The target was the flagellar protein FliT from Dechloromonas.

Target sequence: MQTDSVLSEIDHLTLKMRDLARSEDWDALTLLENARRTLLVKIDAKAVRAPNNQALVQKIVSNNETIMHLAQNRKEDIGLLLGAFGGPNTEN

Starting nanobody (VHH), numbered sequentially: QVKLEESGGGLVQAGRSLRLSCAASEHNGRILVMGWFRQAPGKERESVAVIYVSAGTTSYADSVKGRFTISRDNAKKTLYLQMNSLKPEDTAVYYCAAVVLRGGPSSSWGQGTQVTVSS

In silico complex, binder last:
């Protein structure tokens, strides 16, 4: 699987996760986070920093921040970590 | 909306195997993710295994890694859970779940199938 294709799949999952968070469907959100995690391990930090990926990366990060805000009481249980994207563990 | 029907549950001795099936009758939209949850008596429902349909990538709860295998027959739109080396602690109602990319409710769930593992 190509890195650009993997980023596109992560974007698809993240967008749906945002919809699930808005609907307060926390079990389905957990299902998608577990699926997204299987793709995140394939992402190289160099690909995340590549100029031609910046718009997509920014979209993923922004949507993940929305999900984390919506899931404020549950984010530790669900994870919601983006790792190579400079995720939440860099701030806590 | 996707309709899900589980089958394959039952009573088995510890150490034996079962294979669960979940048939998806696709009504609208592309299935993005499918997975299995379980709920034991007196416990909260927990995630067991997930498959991201397009990439075929999978993830498992730590308690079932190495023993359970999730898979999907894309042509039949059927999800499977192969459960090997079953333990009494695996006793639960097992639920199939699916999330579609577009349309309808956010998620769909089956009615559940009972798995009972005797010592």
């Amino acid at each position: 699987m190509q890195t650009d294709s993997v980023l596109s799949e992560i974007d698809h999952l993240t967008l749906k996760m945002r919809d699930l968070a808005r609907s307060e469907d926390w079990d389905a959100l957990t299902l998608l986070e577990n699926a997204r995690r299987t793709l995140l391990v394939k992402i190289d930090a160099k690909a995340v920093r590549a100029p031609n990926n910046q718009a997509l990366v920014q979209k993923i990060v922004s949507n993940n921040e929305t999900i984390m805000h919506l899931a404020q009481n549950r984010k530790e249980d669900i994870g919601l970590l983006l790792g190579a994207f400079g995720g939440p563990n860099t701030e806590n | 909306q996707v309709k899900l029907e589980e089958s394959g549950g039952g009573l088995v001795q510890a150490g034996r195997s079962l294979r669960l099936s979940c048939a998806a009758s696709e009504h609208n939209g592309r299935i993005l993710v499918m997975g299995w949850f379980r709920q034991a008596p007196g416990k909260e429902r927990e995630s067991v295994a997930v498959i991201y349909v397009s990439a075929g990538t999978t993830s498992y709860a730590d308690s079932v890694k190495g023993r359970f295998t999730i898979s999907r027959d894309n042509a039949k739109k059927t999800l499977y859970l192969q459960m090997n080396s079953l333990k009494p602690e695996d006793t639960a109602v097992y639920y199939c779940a699916a999330v579609v990319l577009r349309g309808g409710p956010s998620s769909s769930w089956g009615q559940g199938t009972q798995v009972t593992v005797s010592s």

Binding was never measured; all structures and effects described here came from computational prediction.

## Trial 1

Four binder mutations were combined: V33->F, G35->L, T57->H and A97->S. V33 in CDR1 had packed against target L31, L32 and A35, T57 in CDR2 had hydrogen-bonded to target T38, and G35 and A97 had grazed target L31. Together, the mutations greatly loosened predicted binding. No reliable complex emerged; added bulk near target L31 may have obstructed docking.

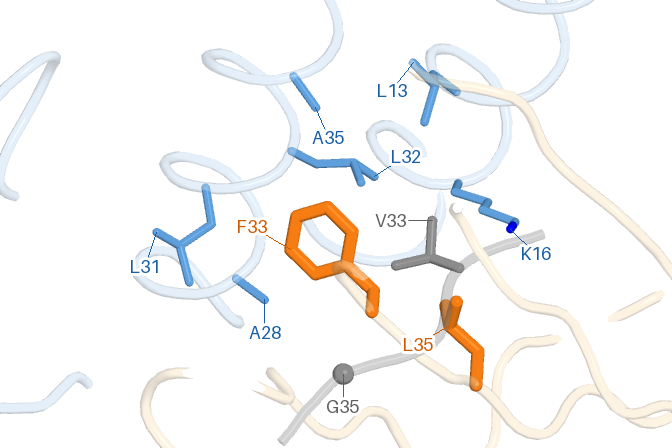
V33->F and G35->L near target L31, L32 and A35, with old side chains gray, new ones orange and target residues blue. Throughout, dashed lines are the polar contacts of just the one model drawn; the text counts only contacts that most of the models share.

## Trial 2

V33->W and T57->L revisited two of those positions, alongside V100->W and S106->K in CDR3. The V100 backbone had hydrogen-bonded to target K16, and S106 to target S23. The variant's predicted affinity decreased. The pose shifted, with W33 reaching target N34 and T38, W100 losing steady contact and K106 lying near target K16. Crowding and repulsion between the lysines were plausible causes.

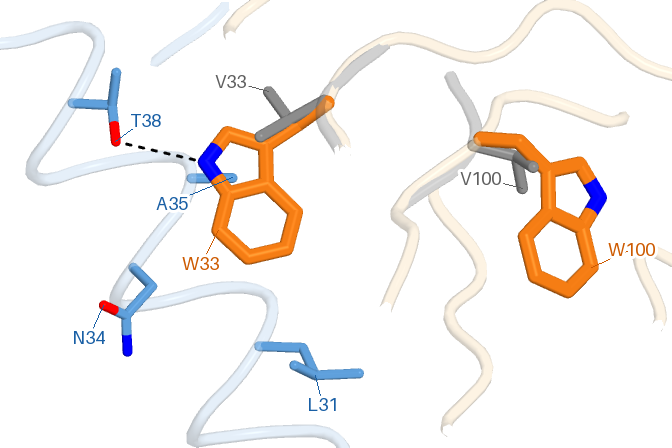
V33->W and V100->W with target L31, N34, A35 and T38, the old binder superimposed on the new pose.

## Trial 3

L101->P replaced a CDR3 residue that only brushed target K16. The modelled interaction was preserved, and the incumbent stayed. Proline lightly touched target H12 and K16, suggesting that this side chain contributed little.

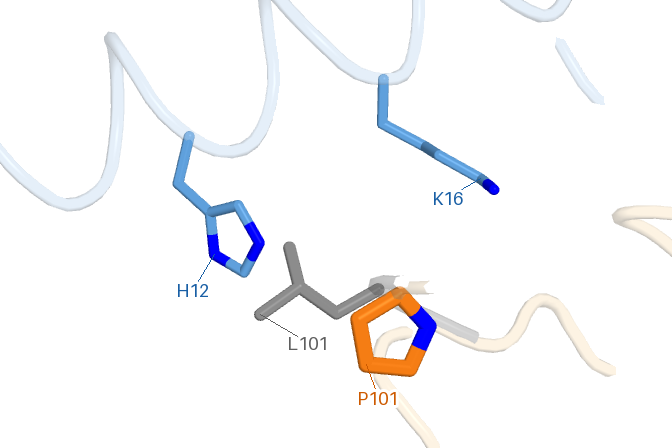
L101->P beside target H12 and K16.

## Trial 4

This trial combined G35->P, V50->E, T58->I and S107->T. V50 in CDR2 had packed against target L31, N34 and A35, and S107 had hydrogen-bonded to target D25. G35 and T58 had only skirted the target. Engineered into the incumbent, the set sharply weakened predicted binding. Docking became uncertain, perhaps because glutamate brought charge to a largely nonpolar patch or proline distorted the backbone.

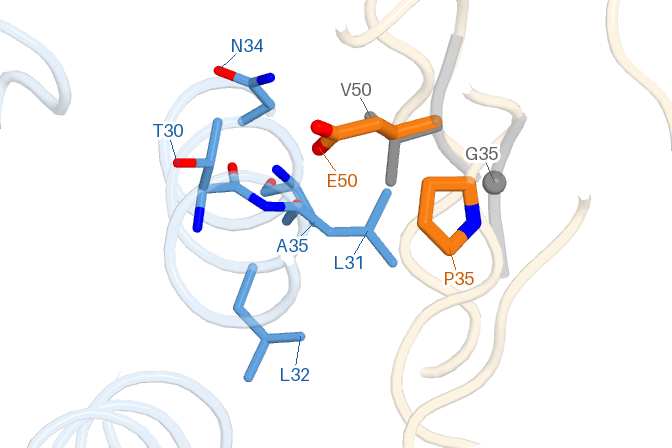
V50->E and G35->P near target L31, N34 and A35, the variant placed on the earlier pose.

## Trial 5

Y52->L replaced a CDR2 tyrosine that had hydrogen-bonded to target E9 and packed against target E9, L13 and L39. Predicted affinity increased, and the variant became the incumbent. Leucine gave up the hydrogen bond but lay against target L13, A35 and L39. A compact aliphatic side chain apparently suited this hydrophobic surface better.

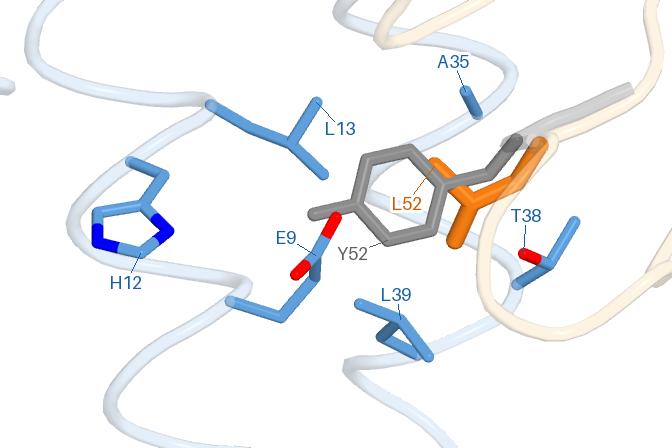
Y52->L among target E9, L13, A35 and L39.

## Trial 6

L52->I altered that new contact, together with A55->G, T58->P and S106->A. A55 and T58 had grazed target L39 and T38, respectively, while S106 now hydrogen-bonded to target K16. The modelled interaction was weakened. I52 missed target L13, A106 could not keep the hydrogen bond, and binder T57 lost its hold on target T38. Isoleucine's different branching or the proline beside T57 could have contributed.

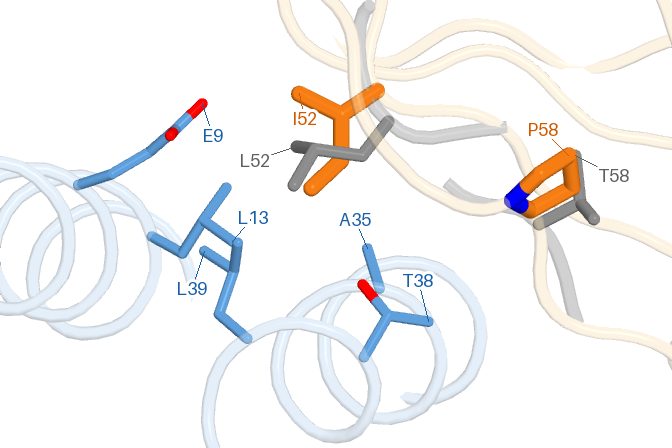
L52->I and T58->P near target L13, A35, T38 and L39.

## Trial 7

T58->F enlarged a CDR2 residue at the fringe of target T38. The mutation preserved predicted binding and was not retained. Phenylalanine remained just as peripheral, apparently finding no surface to cover, and binder L32 lost its packing against target L13.

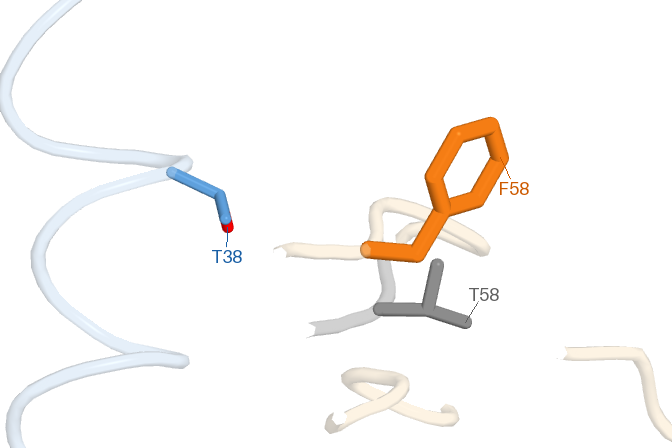
T58->F beside target T38.

## Trial 8

The mutations were V50->L, T57->N, L101->D and S107->T. V50 had rested on target L31, N34 and A35, while T57, the L101 backbone and S107 had hydrogen-bonded to target T38, K16 and D25, respectively. Predicted affinity decreased. L50 kept the same partners, N57 added a hydrogen bond to target K42, and D101 formed a salt bridge with target K16. However, binder V99 and V100 lost their contacts with that lysine, and binder L32 left target L13. The new polar contacts, costly to desolvate, may not have offset these losses.

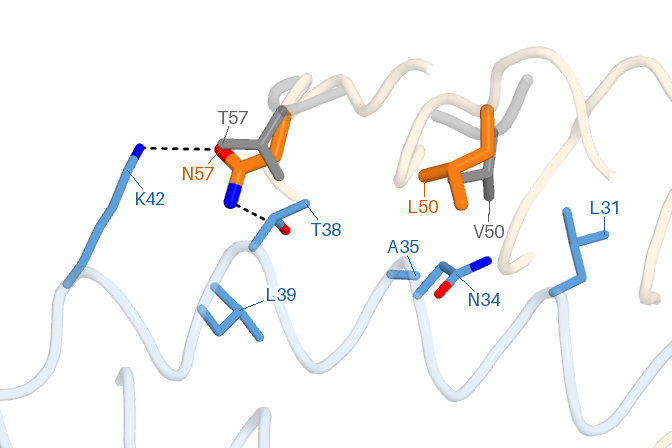
V50->L and T57->N with target L31, N34, A35, T38 and K42.

## Trial 9

L101->I changed a residue whose backbone had hydrogen-bonded to target K16. The computed interaction was maintained, leaving the incumbent in place. Isoleucine only brushed target H12 and K16, so that hydrogen bond seemed dispensable.

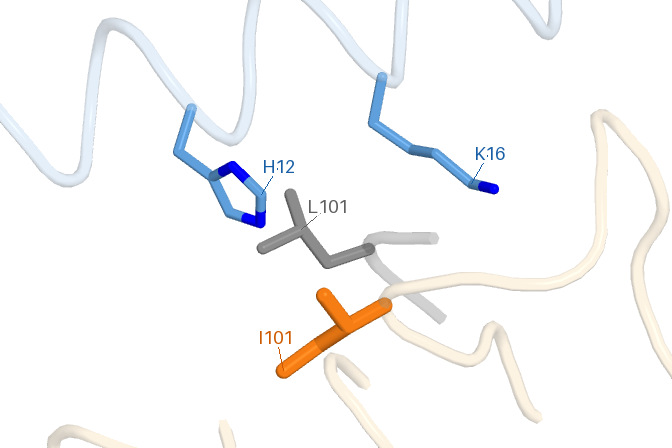
L101->I beside target H12 and K16.

## Trial 10

A55->R, near target L39, accompanied V100->G, G104->P and S106->I in CDR3. The V100 backbone and S106 had hydrogen-bonded to target K16, and G104 had no steady partner. The set left predicted binding about the same and was not adopted. R55 formed a salt bridge with target E9, hydrogen-bonded to target S5 and packed against target L39. G100 kept the backbone bond, but I106 barely reached the lysine, so gains and losses may have cancelled.

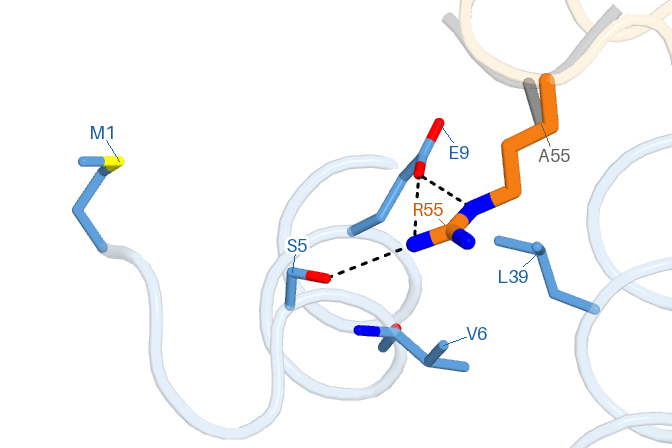
A55->R with target S5, E9 and L39.

## Trial 11

This trial combined V50->I, S59->Y, V99->W and S106->T. V50 and S106 held the contacts described above, S59 had grazed target N34 and T38, and V99 in CDR3 had packed against target K16 and L32. Predicted affinity fell steeply. No dependable pose was found, possibly because tryptophan overfilled the space occupied by V99, although that mutation was not tested alone.

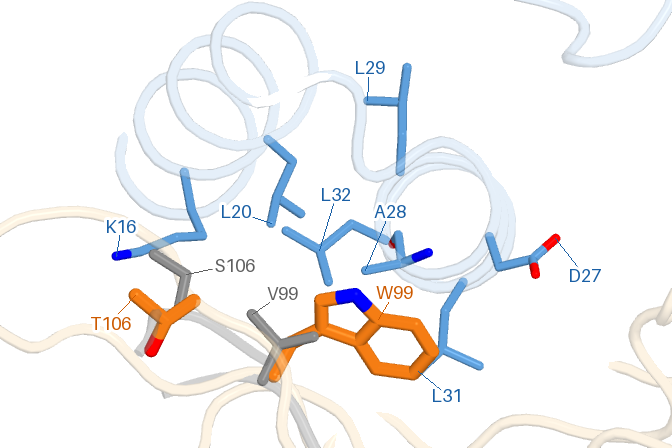
V99->W and S106->T near target K16, L20 and L32, the variant placed on the earlier pose.

## Trial 12

The binder received L32->Y, A55->Y, P105->V and S106->T. Its L32 in CDR1 had packed against target L13 and K16, A55 had grazed target L39, P105 had lacked steady contact, and S106 had hydrogen-bonded to target K16. The modelled interaction was strengthened, and all four mutations entered the incumbent.

Y32 hydrogen-bonded to target E9 and H12 while packing against both and L13. Y55 covered target M1, E9 and L39 and hydrogen-bonded to the target's S5 backbone. V105 met target K16 and L20, whereas T106 disengaged. Broader packing probably outweighed the hydrogen bonds lost from binder S54, V100 and S106, but individual contributions were not separated.

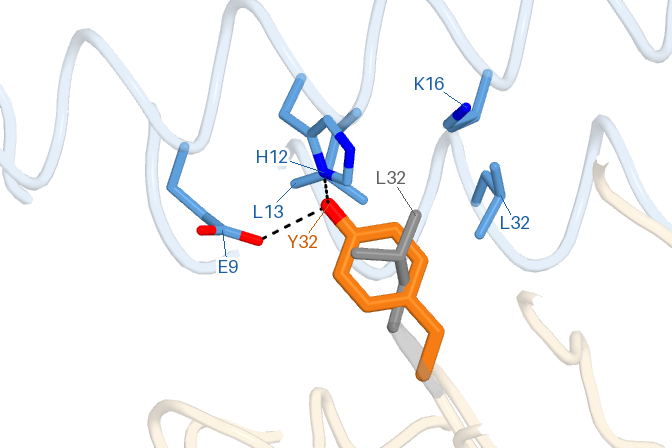
Binder L32->Y among target E9, H12, L13 and K16.

## Trial 13

Y32->S was combined with R30->K, G35->N and T58->N. Y32 had engaged target E9, H12 and L13, while the other three had lightly touched target H12, L31 and T38, respectively. The mutations loosened predicted binding. S32 and K30 made no steady contact. N35 reached target L31 and N34, but binder V33 lost packing and binder R45 lost its salt bridge to target D27. Removing the aromatic ring and filling the space at position 35 may both have mattered.

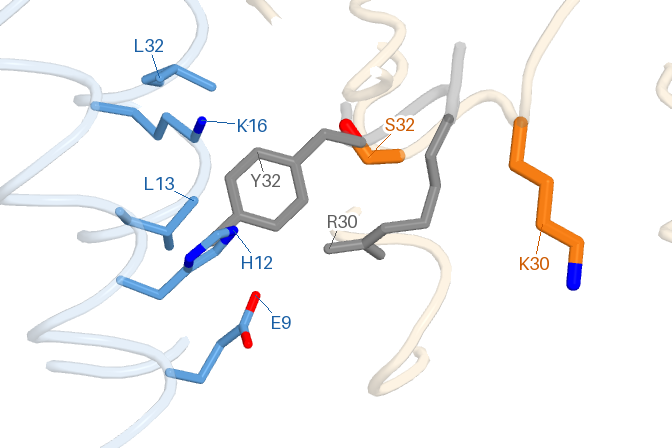
Y32->S and R30->K near target E9, H12 and L13.

## Trial 14

V100->D changed a CDR3 residue that no longer contacted the target steadily. Predicted affinity decreased. Aspartate also found no partner, and binder Y32 lost its hydrogen bond to target H12, suggesting an indirect effect on the neighbouring loop.

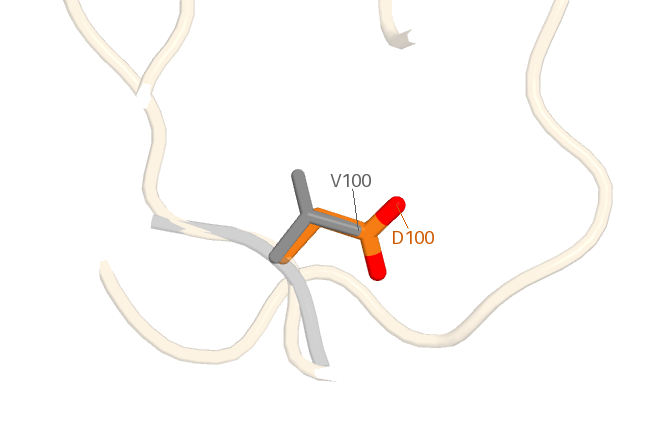
V100->D, with no target residue close enough to draw.

## Trial 15

G104->P, now alone, replaced a CDR3 glycine without steady target contact. The modelled interaction was weakened. Proline made no lasting contact either, so the contacts did not explain the decline. The same mutation had been part of a neutral set in trial 10, suggesting dependence on context.

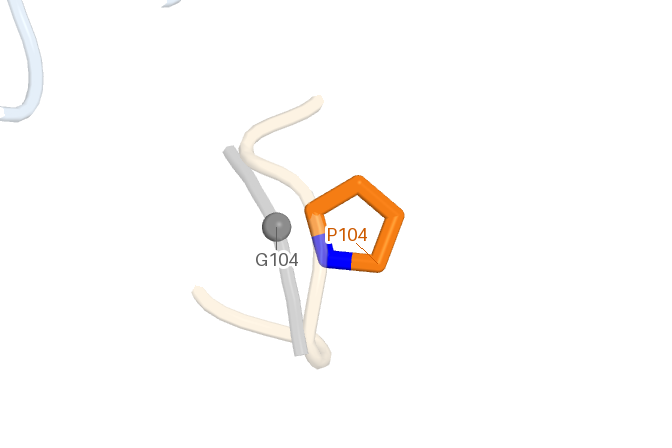
G104->P, with no target residue close enough to draw.

## Trial 16

V50->H, L52->W, V99->L and V105->Q altered four packing residues. V50 and V99 had flanked target L31, L52 had covered target L13, A35 and L39, and V105 had met target K16 and L20. The set greatly loosened predicted binding. No credible complex formed, plausibly because larger or more polar side chains disrupted these close nonpolar contacts.

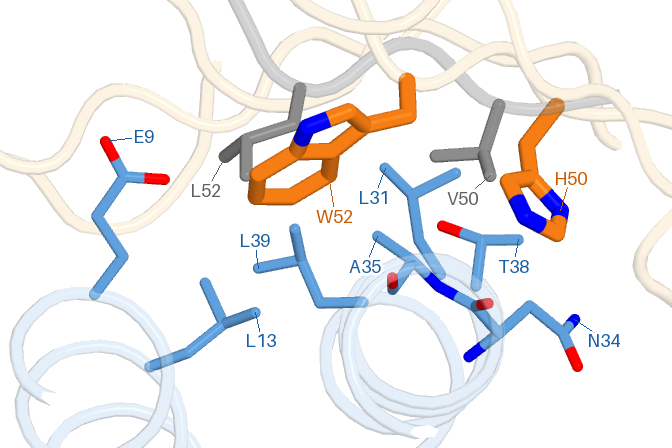
L52->W and V50->H near target L13, L31, A35 and L39.

## Resulting design

The best design came from trial 12 and carried L32->Y, Y52->L, A55->Y, P105->V and S106->T. Its interface was modelled with confidence, and its predicted binding far exceeded that of the starting nanobody.

Final sequence: QVKLEESGGGLVQAGRSLRLSCAASEHNGRIYVMGWFRQAPGKERESVAVILVSYGTTSYADSVKGRFTISRDNAKKTLYLQMNSLKPEDTAVYYCAAVVLRGGVTSSWGQGTQVTVSS

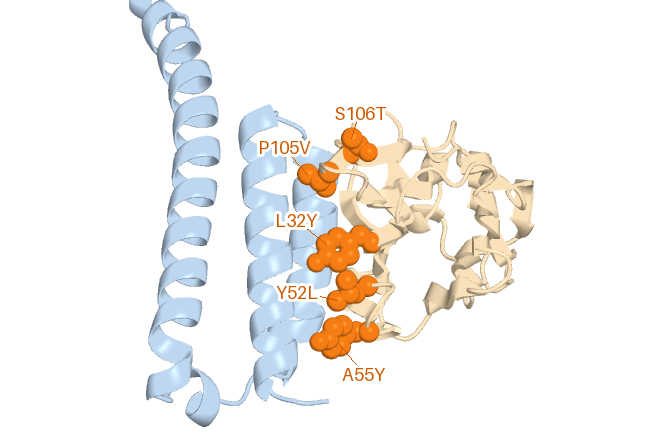
The final complex, with the target pale blue, the binder pale orange and side chains differing from the start as orange spheres.

The predictions favored compact aliphatic side chains against the target's helical patch of L13, L31, L32, A35 and L39: valine at binder positions 33, 50 and 99, and leucine at 52, the only gain traced to a single mutation. Toward the edge, the preferred combination placed tyrosines at binder positions 32 and 55, offering both packing and hydrogen bonds around target S5, E9 and H12, and valine at 105 against target K16 and L20. Binder R45, S47, T57 and S107 supplied polar partners for target D27, N34, T38 and D25, respectively.

The models argued against added bulk or charge in the central patch, replacement of binder G35, and positive charge near target K16, although this evidence came from combined mutations. Variants with new salt bridges showed no net predicted gain, and aspartate at binder position 100 or proline at 104 was unfavorable in the final design even without touching the target.